User: The target is Ribonuclease M5: MSVIQKVIVVEGKRDKKRLQEVLTEPVHIICTHGTMGIEKLDAMIEDLYHHKVYIMTDSDKAGRKIRAWFKRHLSEGHHIYIDPKYGEVSNCPLEYLAKVVSRHDFEIKPQFEWKGKSQPYEYQNAFAI

The starting minibinder is: MLRELLENFYAHVENGELDAAKDARDAVIEELEEDSDRYGDLSDAEISAILHAVFALVERLEQ

Predicted structure:
């Protein structure tokens, strides 16, 4: 009777806490905690195959290594990228983080919803150049 | 191919197509991450510069 859940994979507990501040829907957030052992990652992947998984690691070299591992072993995973100027998910401004996750079909808390995020340019300027 | 992805990205930015520019940016990032062996001539610093640039261009378009 298990429902397919959305799962977000982040590197650490501070990243998880930051995401929980913007998300309103029940999302299972898993921290890798720098887990680089093949056996631990394999066990994690076996559990993840049954869910819709989003990889949201940091923009630094360590985060890219973790993401590359997931690309090789969980090809159906979805990848969320953050602006490298922030470096880590935990450093992202909450409004920025809310924008990022809302693009990927996550429900965000009402205080981060904004009007006019899509301009009605489709009917006024479809032919600019 | 990275060049074609960048050209597509720049076109969307130039045309003011924000959502398409974001999608094209992510395609550039994926290409750089999935084909790191193919782009072995690029240093980590050069890859970082590309990543910073594509995010900065989208940010300016949002303003």
């Amino acid at each position: 009777m298990s429902v397919i859940q959305k799962v977000i994979v982040v590197e650490g507990k501070r990243d998880k806490k930051r995401l929980q501040e913007v998300l309103t829907e029940p999302v299972h957030i898993i921290c890798t905690h720098g887990t680089m052992g093949i056996e631990k990652l394999d066990a994690m992947i076996e559990d993840l195959y049954h869910h819709k998984v989003y990889i949201m690691t940091d923009s630094d070299k360590a985060g890219r290594k973790i993401r590359a591992w997931f690309k090789r072993h969980l090809s159906e995973g979805h990848h969320i990228y953050i602006d490298p100027k922030y470096g880590e998910v935990s450093n992202c401004p909450l409004e920025y983080l809310a924008k990022v996750v809302s693009r990927h079909d996550f429900e965000i808390k009402p205080q981060f919803e904004w009007k006019g995020k899509s301009q009605p340019y489709e009917y006024q300027n479809a032919f600019a150049i | 191919m990275l060049r074609e992805l960048l050209e597509n990205f720049y076109a969307h930015v130039e045309n003011g197509e924000l959502d398409a520019a974001k999608d094209a940016r992510d395609a550039v990032i994926e290409e750089l991450e999935e084909d790191s062996d193919r782009y072995g001539d690029l240093s980590d610093a050069e890859i970082s510069a590309i990543l910073h640039a594509v995010f900065a261009l989208v940010e300016r378009l949002e303003q």

Expert: All structures and outcomes here are computed predictions, untested by experiment.

User: For the first trial, judge the binder variant with D26F and I29M: does binding drop?

Expert: Yes, it is predicted to drop. In the binder's second helix, D26 and I29 both rest against target Y81, and D26 forms a salt bridge with target R103. The variant has no reliable pose. Losing that charge pair may hurt, but the two replacements can't be judged separately.

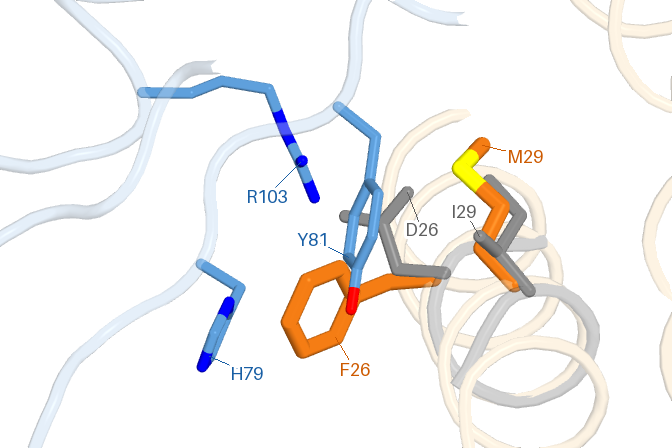
D26F and I29M overlaid on the parent pose by target H79, Y81 and R103, with old side chains gray, new ones orange and target residues blue. Dashes in these pictures mark polar contacts in a single prediction; a bond that most other predictions lack is treated as absent in the text.

User: What is the expected binding outcome of H52Y?

Expert: Probably unchanged binding. H52, in the binder's third helix, touches target P84. Tyrosine keeps that contact, hydrogen bonds to the P84 backbone and reaches target K85. The extra contacts bring no clear gain, so H52 stays.

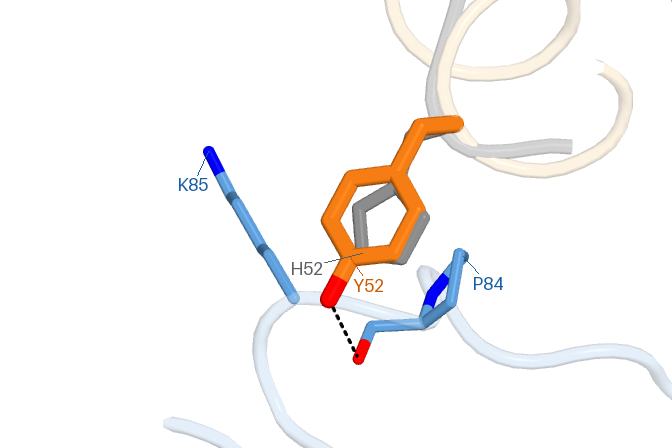
H52Y beside target P84 and K85.

User: Can I make K22W without losing binding?

Expert: Yes, predicted binding holds steady. Binder K22 lies against target R103, positive beside positive. Tryptophan keeps the contact without the repulsion, but binder D23 loses its salt bridge to R103. The effects may cancel, and K22 stays.

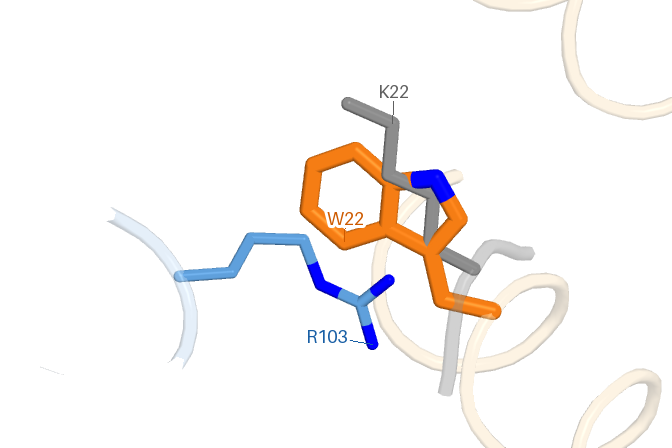
K22W beside target R103.

User: Judge F55N: does binding drop?

Expert: Yes, modelled binding falls. F55, in the binder's third helix, nestles against target Y81, I82, D83 and P84. The variant can't be placed with confidence, but a small, polar asparagine probably fails to cover that patch.

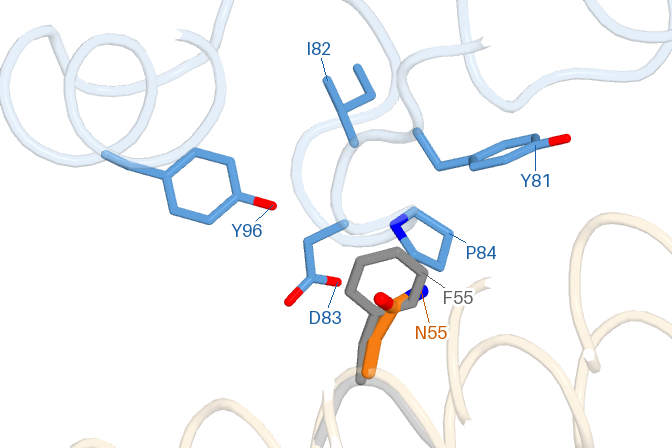
F55N overlaid on the parent pose, with target Y81 to P84 and Y96.

User: What should I expect from F55I?

Expert: Probably diminished binding, again with no dependable pose predicted. Isoleucine is hydrophobic but shorter and branched, which suggests that the target's Y81 to P84 stretch needs the reach and flat face of the ring.

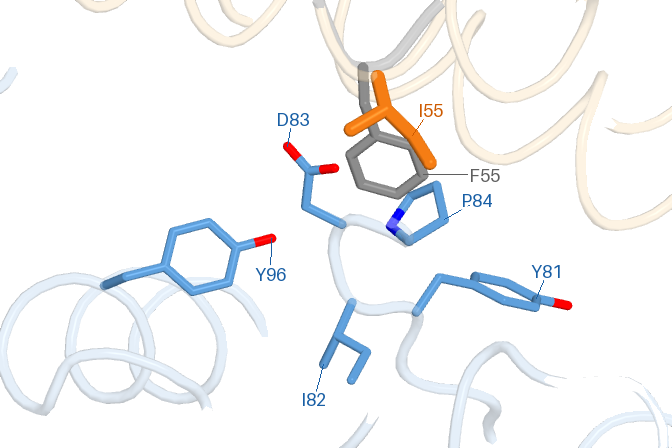
F55I overlaid on the parent pose, with target Y81 to P84 and Y96.

User: Can I use E59L without losing binding?

Expert: No, binding is expected to drop. Binder E59 sits near the like charge of target D83 but pairs with target K85. Leucine removes both charge interactions and leaves the pose uncertain. The salt bridge may be worth more than the repulsion costs.

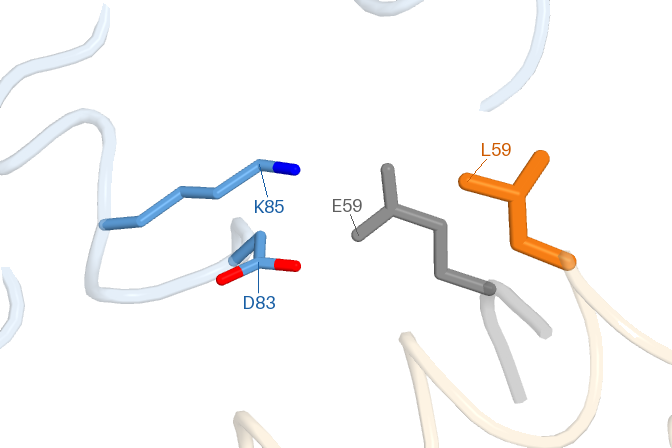
E59L with target D83 and K85.

User: Judge R25Q: does binding drop?

Expert: Yes, predicted binding drops. Binder R25 is close to target R103, so neutral glutamine might seem a relief, yet no trustworthy pose emerges. The contacts don't explain this result.

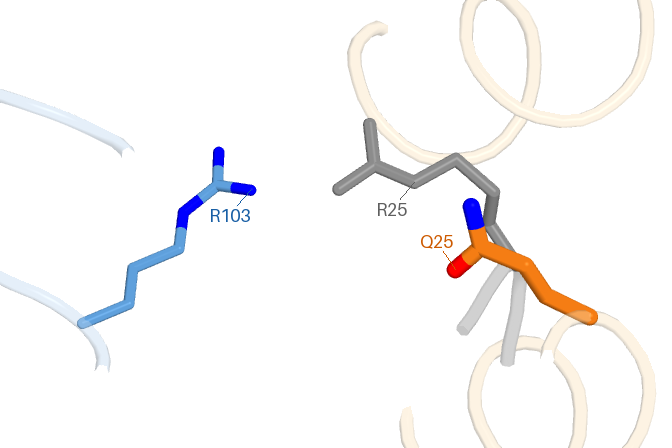
R25Q with target R103.

User: What is the expected outcome of D23T with E33Y?

Expert: Weaker predicted binding. Both acids lie in the binder's second helix, where D23 pairs with target R103 and E33 with target R67 and K71. The new contacts are uncertain, but neutral side chains cannot make those salt bridges. Either replacement could be responsible.

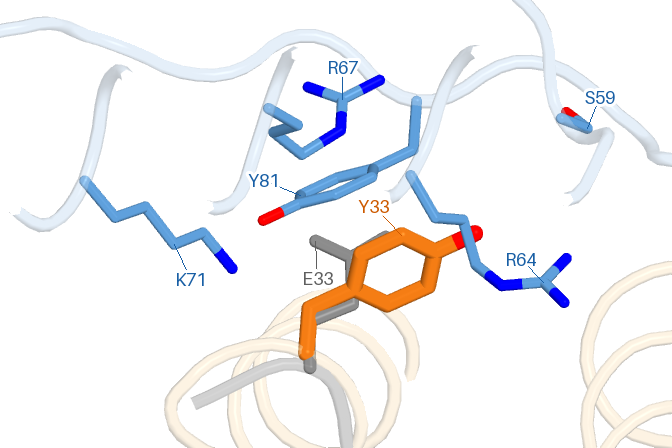
E33Y overlaid on the parent pose, with target S59, R64, R67, K71 and Y81.

User: Can I make F55Y and keep binding?

Expert: Yes, binding is expected to hold, though in a different pose. Tyrosine still touches target D83 and P84, gives up Y81 and I82, and hydrogen bonds to target Y96. It looks like an even trade, and the parent sequence is still the starting one.

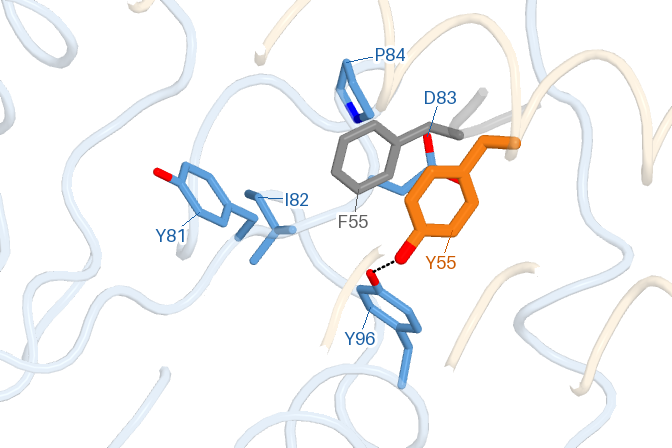
F55Y among target Y81 to P84 and Y96.

User: Judge E30F: does binding drop?

Expert: No, predicted binding climbs. E30, in the binder's second helix, leans on target Y81. Phenylalanine instead lies against target K71, with a backbone hydrogen bond to it, and binder D44 gains a salt bridge to target R64. The ring plausibly suits the lysine's long hydrocarbon stem. E30F joins the parent sequence.

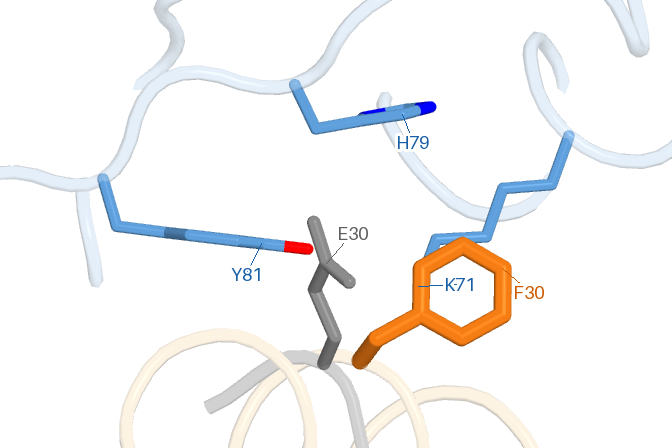
E30F with target K71, H79 and Y81.

User: What should I expect from K22H with H52R?

Expert: Little change in predicted binding. Histidine at 22 keeps the contact with target R103 and trades repulsion for a hydrogen bond. Arginine at 52 loses the hold H52 has on target P84 and K85, and binder D44 loses its bridge to target R64. Gains and losses may balance, and neither replacement is kept.

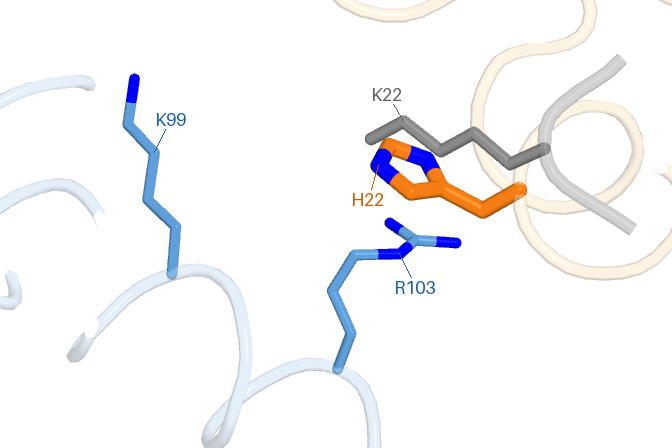
K22H with target K99 and R103.

User: Can I use E59Y without losing binding?

Expert: No, modelled binding declines. The pose changes, and tyrosine finds no lasting contact, whereas glutamate pairs with target K85. Together with E59L, this suggests that the negative charge matters here.

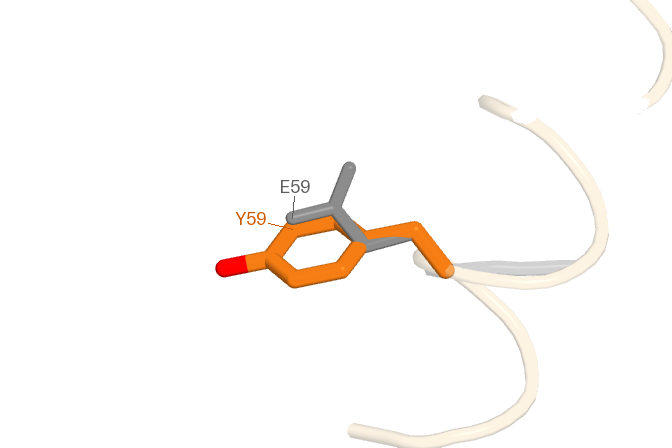
E59Y, with the parent binder overlaid on the new pose.

User: Judge D44W with E62W: does binding drop?

Expert: Yes, it is predicted to drop sharply. In the binder's third helix, D44 pairs with target K61 and R64, and E62 with target K99. The variant has no convincing pose. Lost charge or added bulk, at either site, could be the cause.

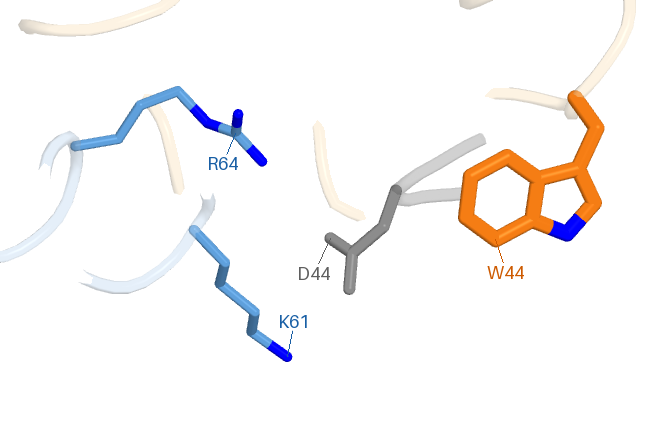
D44W overlaid on the parent pose, with target K61 and R64.

User: What is the expected outcome of F55Y now that the parent sequence carries F30?

Expert: Probably diminished binding. The modelled pose shifts again: tyrosine touches target I82, D83, P84 and Y96 and hydrogen bonds to Y96, but leaves Y81. With binder position 30 also off Y81 in this parent sequence, that loss may cost more. A replacement tolerated in one background can hurt in another.

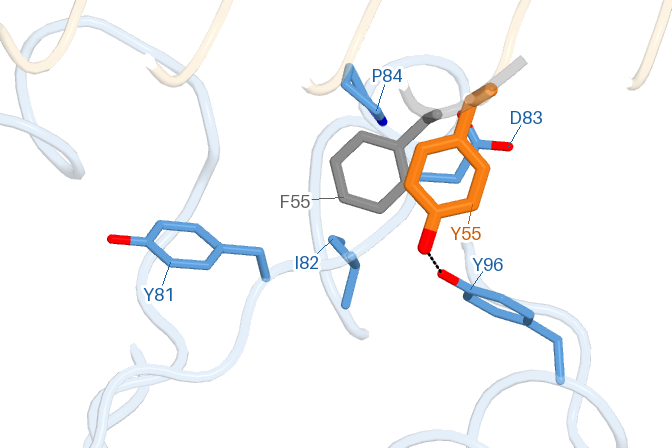
F55Y with target Y81 to P84 and Y96.

User: Can I make L32A without losing binding?

Expert: Yes, binding is predicted to improve greatly. Neither leucine nor alanine at this second-helix position makes a steady target contact, but binder D37 gains a salt bridge to target R72. The effect seems indirect, perhaps because a smaller side chain lets the helix settle differently. L32A enters the parent sequence.

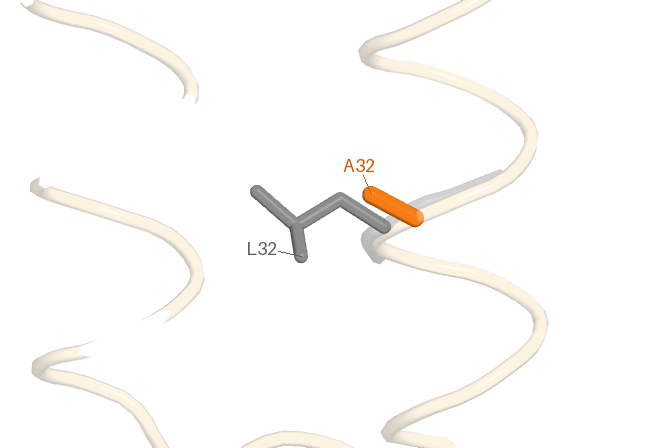
L32A on the binder.

User: Judge L51P: does binding drop?

Expert: Yes, expected binding falls. Proline touches target P84 as leucine does, but binder E33 loses its bridge to target R67, binder D44 no longer rests on target K61, and binder K22 leaves the like charge of target R103. Proline lacks the backbone hydrogen a helix needs, so it may distort the third helix.

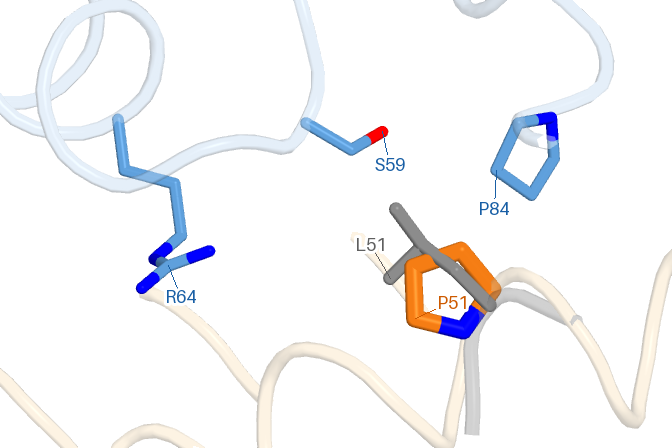
L51P with target S59, R64 and P84.

User: What should I expect from I29F with F55H?

Expert: Much weaker predicted binding, with no reliable placement. Binder I29 and F55 both meet target Y81, and F55 also covers target I82 to P84. A larger residue at 29 may crowd this patch while the more polar histidine covers it poorly, though neither is tested alone.

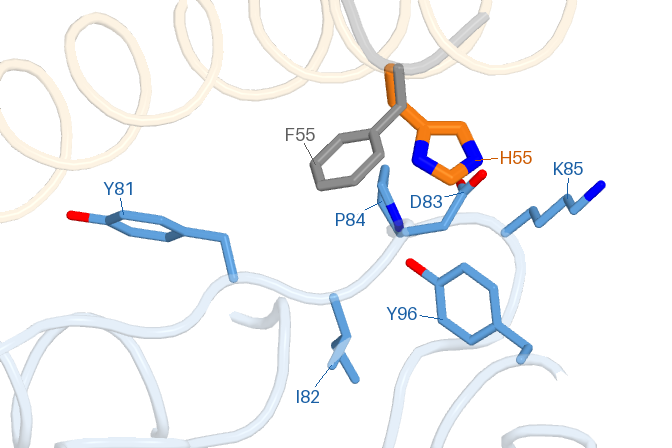
F55H overlaid on the parent pose, with target Y81 to K85 and Y96.

User: Can I combine S36E and I47V without losing binding?

Expert: Yes, binding is expected to improve. Binder S36 has no stable partner on the target, whereas the longer, acidic glutamate forms a salt bridge with target R64. Valine at 47 rests on R64 just as isoleucine does. The new bridge is a plausible cause, but the trial doesn't isolate it. Both replacements are kept.

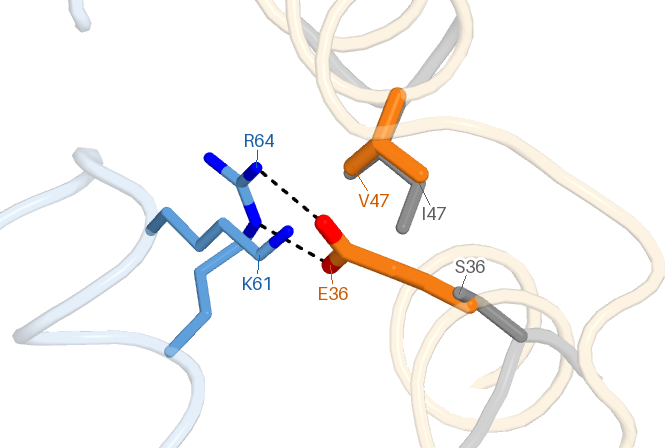
S36E and I47V with target K61 and R64.

User: Which design ranks best overall?

Expert: The one carrying E30F, L32A, S36E and I47V, predicted to bind far better than the start through a confidently modelled interface: MLRELLENFYAHVENGELDAAKDARDAVIFEAEEDEDRYGDLSDAEVSAILHAVFALVERLEQ

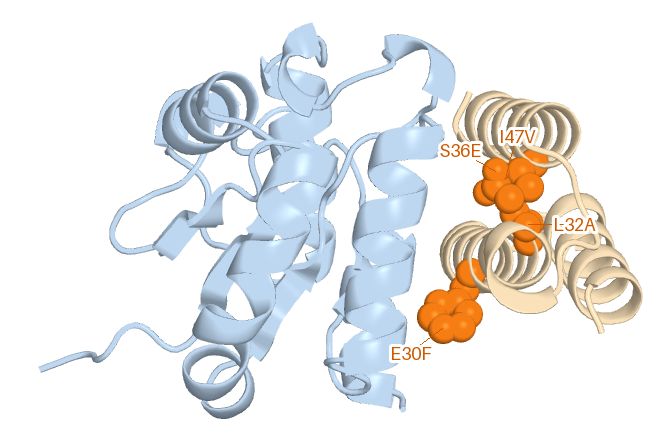
The final complex, with the target pale blue, the binder pale orange and side chains that differ from the start as orange spheres.

User: What does this target want from a binder?

Expert: The predictions favor acidic side chains around a hydrophobic center. Binder D23 and D26 pair with target R103, E33 with R67 and K71, E34 with K71, E36 and D44 with R64, D37 with R72, and E59 with K85. In the center, binder I29, L51 and F55 cover the target's Y81 to P84 stretch, with phenylalanine the most dependable choice at 55. They also favor a ring at binder position 30, against target K71 and H79, and a small alanine at 32. Binder positions 22 and 52 are more forgiving.

They disfavor trading the salt-bridging acids for neutral or bulky residues, shrinking F55, and putting proline at 51. Nor do they reward every removal of a like charge, as binder R25 fares better than glutamine despite its closeness to target R103.